The antibody covers a patch of inosine-5'-monophosphate dehydrogenase made of short strands and the loops next to them. The light chain lies over a largely hydrophobic stretch with an acidic edge, while the heavy chain meets a neighbouring glycine-proline turn.

Target sequence: MARRIADVMTRRVVYLPADTPLDEAAQAMRDQGIGDVVVTQGPAVSGIVTDRDIVVRAVAEGLAPAKTTLGAIATRELIMIEESATVEEAVQAMRSRAVRRLVVCDAERNAVGLLSLSDIALLPLPSAA

Starting Fv: VH: QVQLQESGPGLVKPSETLSLTCTVSGFSDDDYYDHWVRQAPGKGLEWLGVIDSEGNAKYNTPFTSRLTISVDTSKNQFSLKLSSVTAADTAVYYCARNEKSTPQHWGQGTLVTVSS VL: EIVLTQSPDFQSVTPKEKVTITCRASQSIDLHLHWYQQKPDQSPKLLIKHVKTLLSGIPSRFSGSGSGTDFTLTINSLEAEDAATYYCQQVLPNTVTFGQGTKLEIK

Predicted structure:
């Protein structure tokens, strides 16, 4: 069964500027109930930061959240996949590129969502369903 | 410090191609993005498009069929070509560079008049 | 397409008064809202980036607030030199737009 990632992806993409302080980013995550944000530099996507990244890359290093920016800790390699792709293609892309998240784009390469291993792991197995 | 200067013909005939060049002086330490913005007389600012240093461009939707933005990094220049112009394309054209969040270095602007 | 709608289009104000200009986005733009000032025959000048961060050299009488879709530029005690047209702008991946502008004149 070839499910499409457009049917399972998280369509709520929150963008925050790279110069956003981590304490403000954490507040946005808390207030919006999200665990990751896409980092921008002007008109371009420049990275992604998760709440785990804030803990591991800033708090664990003793960095002050109010004086550290999203840009300073962001994962800069973003892997894109088209929303028309199948879940199987997405899993293969995550495996081959060793990433746990993909940015989902439309045919014009506009970002339209995020797909995580967690999104996929909650799906029923096709043969067992 | 980064400075931008627009250059090109101030008068263009209808149906022809408007061509402008922005020359950038100074050094940018970060990734940057170069914009074209125009302003018709007595009107507001209208974003035309943006290009990165690798030549990847994005255009405002109404202009996608007529507008080309290009970059020549060896000359520290970027350019605009707008084809099939009409009187509605008469405007002051600005080039601008954003190094981080939004354009903060602007040229002085150049008036281009489309007239027979 | 993201549309920015400013209010008012025009305002005539007395010096020393507080001025408020609003900008409404057609959909959430999070914190990606910027404010520009443009005086006659001059290039636009960035005043405030990311809703509330004043650029170096901008007088502290300027401030910004808001998030999501509703944003405000405030001039606390207007000076004569503040007569200008003010634009909000959003910059996001795949889209850059300006509001239509708000012209301030001194009475």
């Amino acid at each position: 069964m070839a499910r499409r990632i457009a049917d399972v992806m998280t369509r709520r993409v929150v963008y925050l500027p790279a110069d956003t302080p981590l304490d403000e980013a954490a507040q946005a995550m808390r207030d919006q109930g999200i665990g990751d944000v896409v980092v921008t530099q002007g008109p371009a996507v420049s990275g992604i930061v998760t709440d785990r990244d804030i803990v591991v890359r800033a708090v664990a290093e003793g960095l002050a959240p109010a004086k550290t920016t999203l840009g300073a800790i962001a994962t800069r390699e973003l892997i894109m996949i088209e929303e028309s792709a199948t879940v199987e293609e997405a899993v293969q892309a995550m495996r081959s590129r060793a990433v746990r998240r993909l940015v989902v784009c439309d045919a014009e390469r506009n970002a339209v969502g995020l797909l995580s291993l967690s999104d996929i792991a909650l799906l029923p197995l096709p043969s067992a369903a | 410090q980064v400075q931008l200067q627009e250059s090109g013909p101030g008068l263009v005939k209808p149906s022809e191609t408007l061509s402008l060049t922005c020359t950038v002086s100074g050094f940018s330490d970060d990734d940057y993005y170069d914009h074209w913005v125009r302003q018709a007389p007595g009107k507001g600012l209208e974003w035309l498009g943006v290009i990165d240093s690798e030549g990847n461009a994005k255009y405002n939707t109404p202009f996608t069929s007529r507008l080309t933005i290009s970059v020549d990094t060896s000359k520290n220049q970027f350019s605009l070509k707008l084809s099939s112009v009409t009187a509605a394309d008469t405007a002051v054209y600005y080039c601008a560079r954003n190094e981080k969040s939004t354009p903060q270095h602007w040229g002085q602007g150049t008036l281009v008049t489309v007239s027979s | 397409e993201i549309v920015l709608t400013q209010s008012p289009d025009f305002q005539s104000v007395t010096p020393k008064e507080k001025v408020t200009i609003t900008c409404r986005a057609s959909q959430s733009i999070d914190l990606h809202l910027h404010w520009y000032q443009q005086k006659p025959d001059q290039s636009p000048k960035l005043l405030i980036k990311h809703v509330k961060t004043l650029l170096s050299g901008i007088p502290s009488r300027f401030s910004g607030s808001g998030s999501g879709t509703d944003f405000t530029l405030t001039i606390n005690s207007l000076e004569a030199e503040d007569a200008a047209t003010y634009y909000c702008q959003q910059v996001l991946p795949n889209t850059v737009t300006f509001g239509q502008g708000t012209k301030l004149e001194i009475k």

Residues marked heavy or light belong to the antibody, all others to the target, and numbering is sequential along each chain. All structures and effects are computed rather than measured, resting on how a structure prediction model rates the interface.

## Round 1: light 93

Light P93->I is expected to reduce affinity. The CDR-L3 proline rests against Y15, T40 and V45, and with isoleucine the antibody cannot be placed reliably. The compact ring probably both fits this spot and shapes the loop.

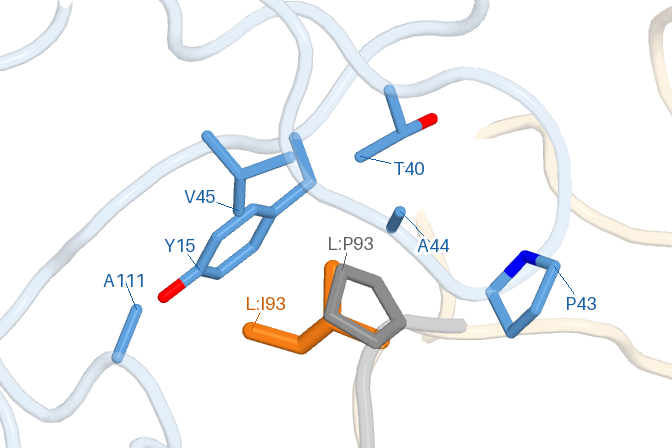
Light P93->I near Y15, T40 and V45, with the old side chain gray, the new one orange and target residues blue. Only one of the repeated predictions is pictured each time, with dashes for its possible hydrogen bonds; some don't hold up in repeat predictions, and the text doesn't count them.

## Round 2: heavy 33

With heavy Y33->V, the antibody is predicted to bind more weakly. This CDR-H1 tyrosine covers P43 and A44, and the variant has no dependable binding mode. Valine may be too short to reach the turn.

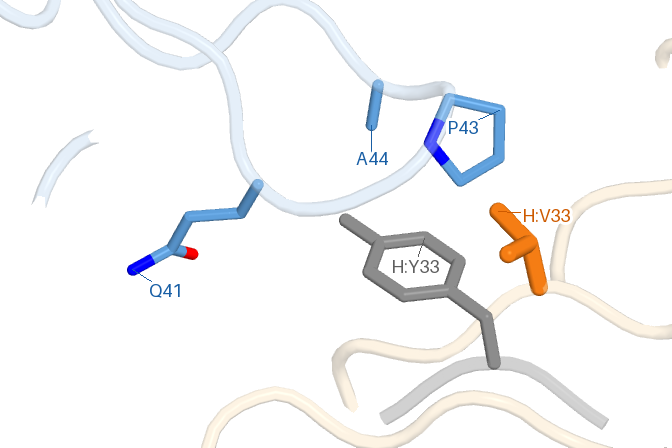
Heavy Y33->V beside Q41, P43 and A44.

## Round 3: light 49, 92 and 94

Together, light K49->N, L92->I and N94->D are predicted to be very harmful. In the parent sequence, framework residue light K49 forms a salt bridge with D19, while light L92 and N94 in CDR-L3 touch Y15 and N110, respectively. No trustworthy complex emerges. Losing the charge pair could matter, but the three effects cannot be separated.

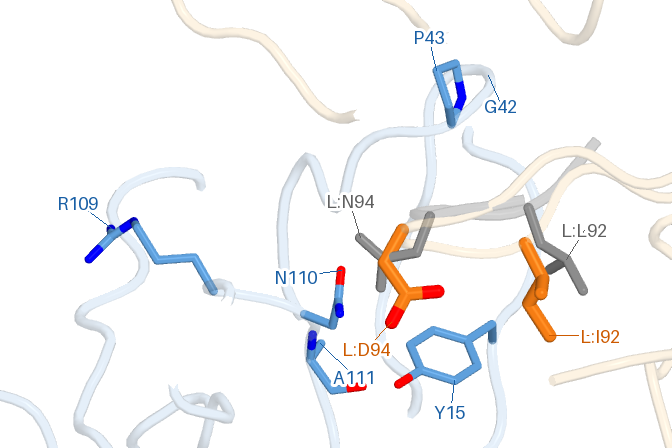
Light N94->D and L92->I near Y15, N110 and A111.

## Round 4: light 50

Light H50->F is expected to reduce affinity sharply. The CDR-L2 histidine lies against P17 and hydrogen bonds to D19. The variant's placement is uncertain, but a larger ring with no hydrogen bond donor plausibly sits badly beside that carboxylate.

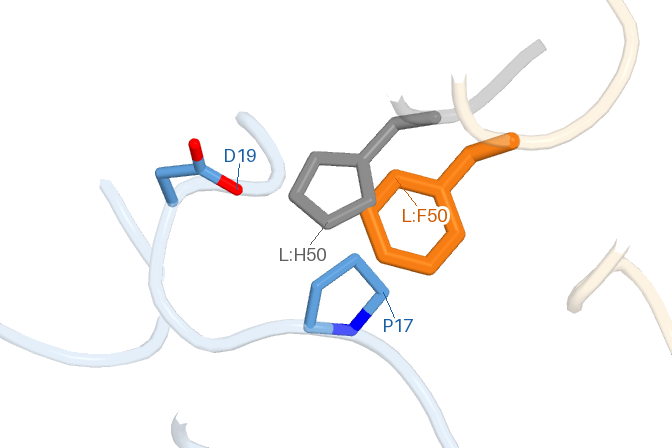
Light H50->F next to P17 and D19.

## Round 5: light 52

The substitution light K52->N is predicted to be harmful. Lysine reaches from CDR-L2 to pair with E24 on a helix. Asparagine is shorter and neutral, so it presumably gives up that attraction, although the modelled complex is too uncertain to show this.

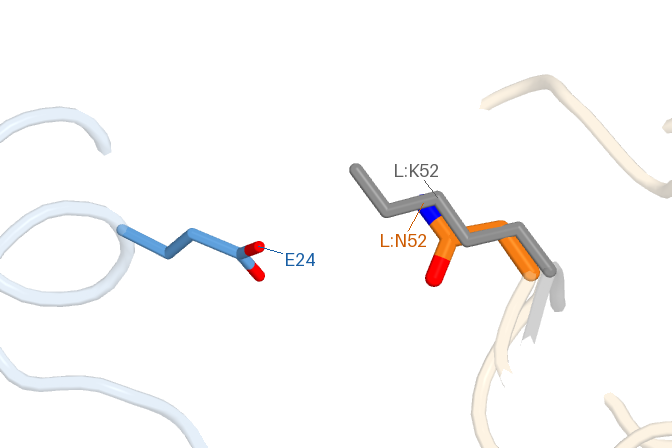
Light K52->N with E24.

## Round 6: light 50

With light H50->R, the antibody is predicted to bind much more tightly. Arginine keeps the P17 contact, also lies along D19 and T20, and replaces the hydrogen bond to D19 with a salt bridge. Wider coverage of this loop, the charge, or both may be responsible.

Nearby, heavy S101 now meets P17. Light D30 moves its hydrogen bond from the Y15 backbone to Q32, and light H32 moves its own from T40 to the Y15 backbone. This variant becomes the parent sequence.

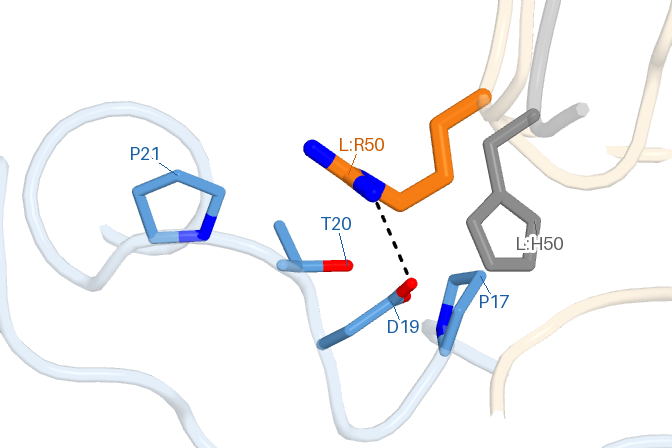
Light H50->R alongside P17, D19 and T20.

## Round 7: light 31

Light L31->I is predicted to be very harmful. The CDR-L1 leucine sits against L16, and its isomer yields no convincing complex. Since the two are similarly hydrophobic, shape is the likely issue: isoleucine branches closer to the backbone.

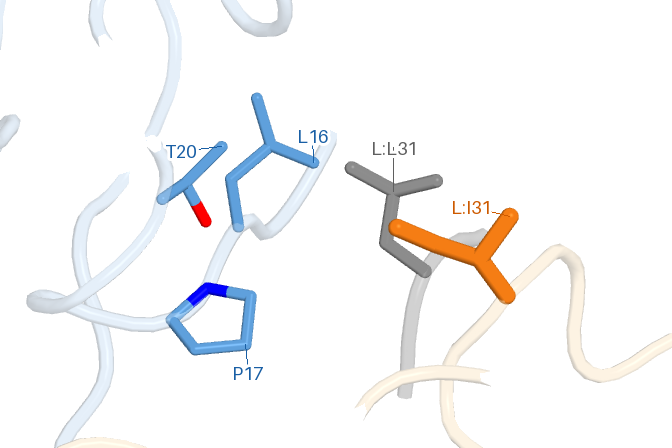
Light L31->I near L16, P17 and T20.

## Round 8: heavy 33

Heavy Y33->F is expected to reduce affinity. Both rings contact Q41, P43 and A44, and heavy H35 even gains a contact with P43. The hydroxyl seems to matter, but the contacts do not explain why.

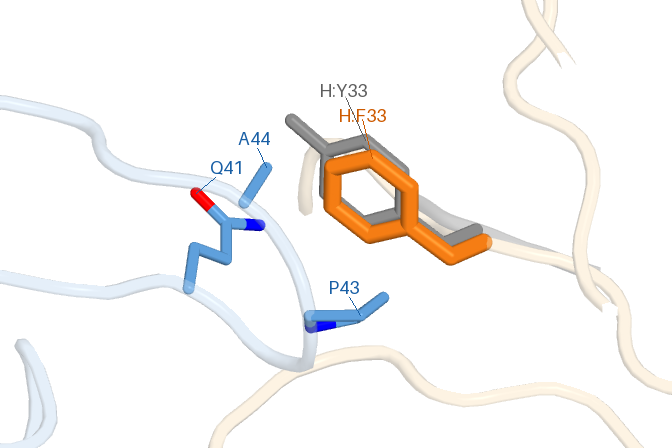
Heavy Y33->F against Q41, P43 and A44.

## Round 9: heavy 31, 32 and 101

A variant carrying heavy D31->P, Y32->F and S101->R is predicted to bind far more weakly. Beforehand, heavy D31 has a backbone hydrogen bond to Q41 and a salt bridge with R76, heavy Y32 grazes Q41, and heavy S101 in CDR-H3 touches P17. Afterwards, the docking is unresolved. Proline removes a charge and a backbone NH, and arginine adds bulk, but no single cause is isolated here.

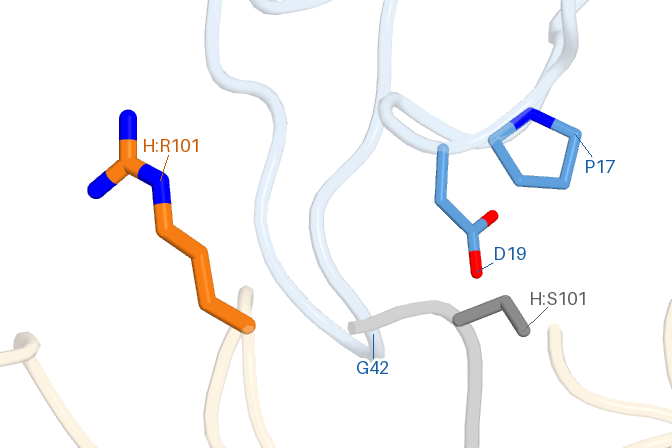
Heavy S101->R near P17, D19 and G42, with the variant laid onto the parent's pose.

## Round 10: heavy 100, light 30 and 32

Combining heavy K100->G with light D30->N and H32->S is expected to enhance affinity. Heavy G100 retains the backbone-to-backbone hydrogen bond with G42, which needs no side chain, and light N30 still bonds to Q32. Light S32 only brushes Y15 and P17, whereas histidine bonded to the Y15 backbone and touched Y15, L16, P17 and T40. Heavy H35 picks up P43.

The contacts do not readily explain the gain. Smaller side chains may let the loops settle better, but the credit belongs to the set, and all three enter the parent sequence.

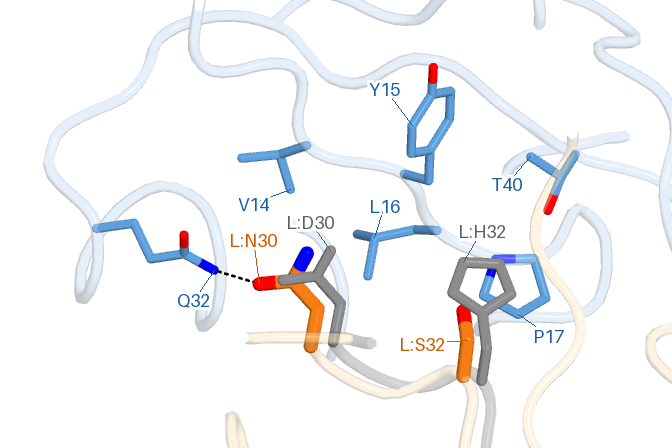
Light H32->S and D30->N around Y15, P17, Q32 and T40.

## Round 11: heavy 101

On its own, heavy S101->R is expected to reduce affinity greatly. Serine sits against P17, whereas arginine finds no lasting partner. The backbone hydrogen bonds from heavy D31 and E99 to Q41, and from heavy G100 to G42, all disappear. A long side chain here probably dislodges the heavy chain from the turn, which may also have contributed in round 9.

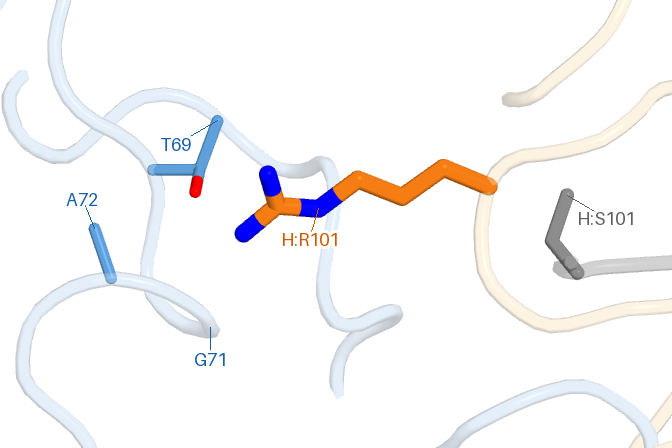
Heavy S101->R with T69, G71 and A72, the parent antibody laid onto the variant's pose.

## Round 12: light 50

Light R50->V is predicted to be harmless, with about the same affinity. Valine gives up the salt bridges that arginine now makes with D19 and E24, yet still covers P17, D19 and T20. That suggests fit against this loop matters more than charge.

Other changes may balance out. Heavy D30 pairs with R76 and heavy S101 trades P17 for a hydrogen bond to D19, while light P93 loses V45 and light N94 loses its bond to the A111 backbone. The parent sequence keeps arginine.

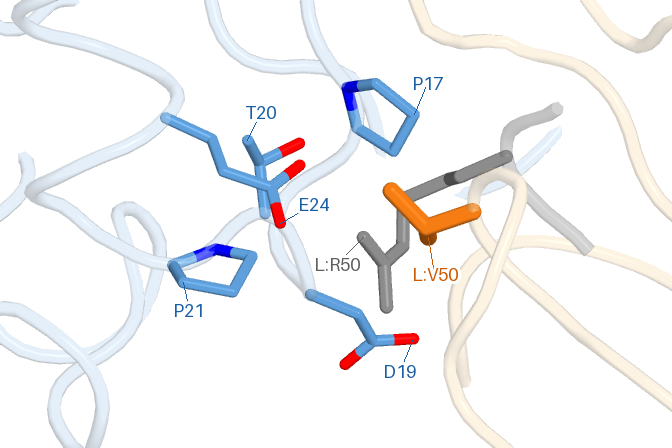
Light R50->V beside P17, D19, T20 and E24.

## Round 13: heavy 33 and 101, light 50

Heavy Y33->F and S101->T, together with light R50->H, are predicted to be harmful. Heavy F33 holds P43 and A44 but loses Q41, and heavy T101 only skims P17, D19 and G42. Light H50 hydrogen bonds to D19 but lacks the T20 contact and the salt bridges. Heavy D31 and E99 also lose their bonds to Q41, so the cost may be spread over both chains.

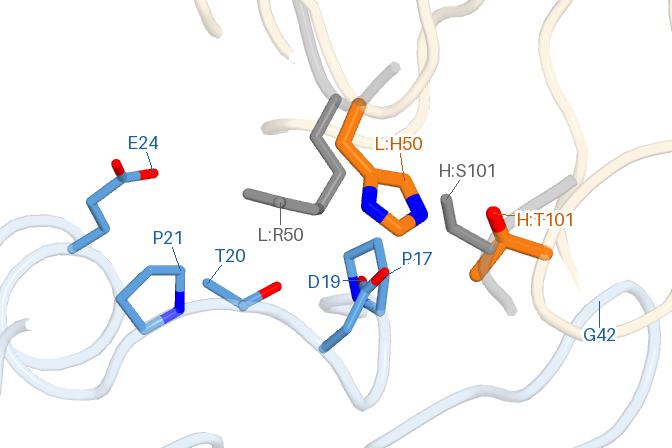
Light R50->H and heavy S101->T near P17, D19, T20 and G42.

## Round 14: heavy 31, light 30 and 94

With heavy D31->E plus light N30->D and N94->I, the antibody is predicted to bind more weakly. Heavy E31 gains a salt bridge with R76 but drops the backbone bond to Q41. Light D30 touches V14 instead of bonding to Q32. Light I94 makes only glancing contact where asparagine lay against N110 and bonded to the A111 backbone. Each site loses a hydrogen bond, and any could contribute.

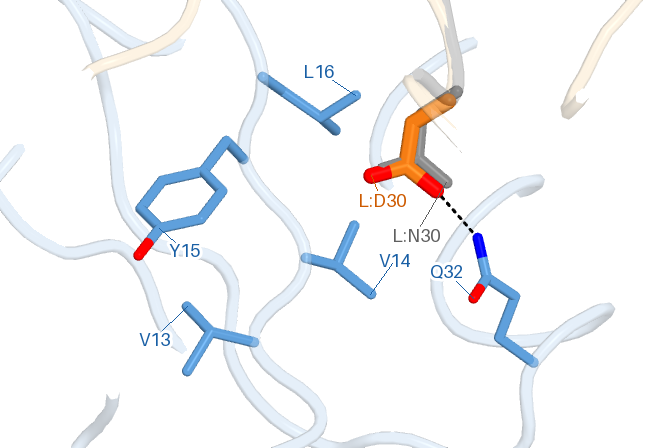
Light N30->D near V14, Y15 and Q32.

## Round 15: light 50

Light R50->H alone is expected to reduce affinity. Histidine keeps P17 and D19, but a hydrogen bond to D19 replaces the salt bridges, and light N94 releases the A111 backbone. Since uncharged valine is tolerated, the missing T20 contact or the ring's shape is a likelier cause than charge alone.

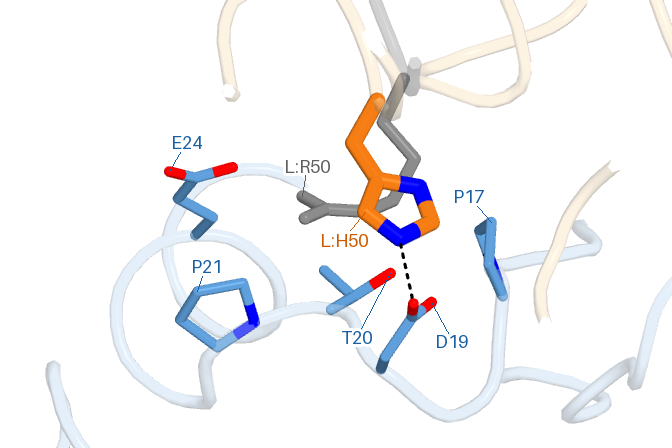
Light R50->H with P17, D19, T20 and E24.

## Round 16: light 91

The substitution light V91->Y is predicted to be harmful. Either CDR-L3 side chain contacts G42 and P43. With tyrosine, heavy Y33 reaches G42 and heavy S101 bonds to D19, but heavy H35 leaves P43 and heavy G100 loses its backbone bond with G42. The large ring probably disturbs how the turn sits between the chains.

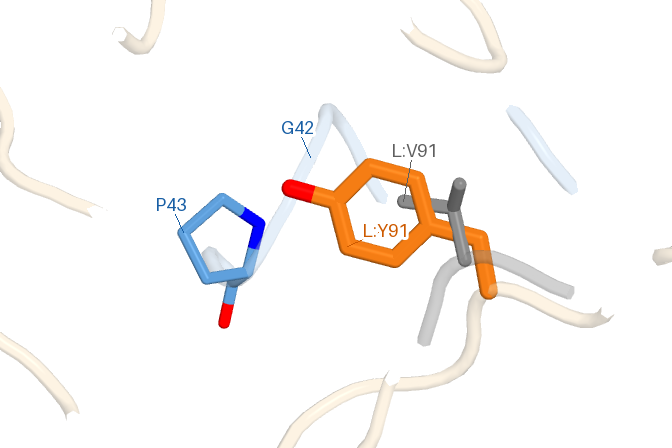
Light V91->Y at G42 and P43.

## The resulting design

The best design is the parent sequence from round 10, carrying heavy K100->G and light D30->N, H32->S and H50->R. It is predicted to bind much more tightly than the start, with moderate confidence in the modelled interface.

Final Fv: VH: QVQLQESGPGLVKPSETLSLTCTVSGFSDDDYYDHWVRQAPGKGLEWLGVIDSEGNAKYNTPFTSRLTISVDTSKNQFSLKLSSVTAADTAVYYCARNEGSTPQHWGQGTLVTVSS VL: EIVLTQSPDFQSVTPKEKVTITCRASQSINLSLHWYQQKPDQSPKLLIKRVKTLLSGIPSRFSGSGSGTDFTLTINSLEAEDAATYYCQQVLPNTVTFGQGTKLEIK

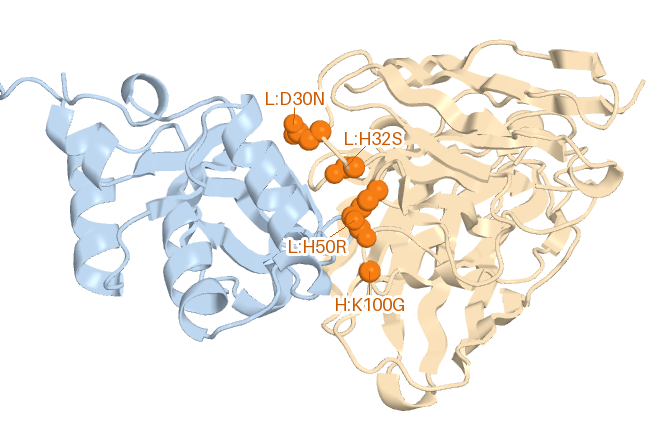
The whole final complex, with the target pale blue, the antibody pale orange and side chains that differ from the start as orange spheres.

## What this target wants

Along P17, D19 and T20, the predictions favor a side chain at light 50 that covers all three. Arginine and valine do about equally well, while histidine and phenylalanine fare worse. Lysine looks worth keeping at light 52 and, less certainly, at light 49 opposite D19.

On the hydrophobic strands, they favor light L31 against L16 and light P93 against Y15, T40 and V45, with isoleucine a poor replacement for either. Asparagines at light 30 and 94 supply hydrogen bonds at the edges, though neither is tested alone.

Around the turn from Q41 to A44, they favor tyrosine at heavy 33 and intact backbone hydrogen bonds from heavy 31, 99 and 100, where glycine suffices for the last. Small residues suit heavy 101 and light 91. Avoid bulk there, since arginine and tyrosine, respectively, cost backbone bonds to the turn and lower predicted affinity.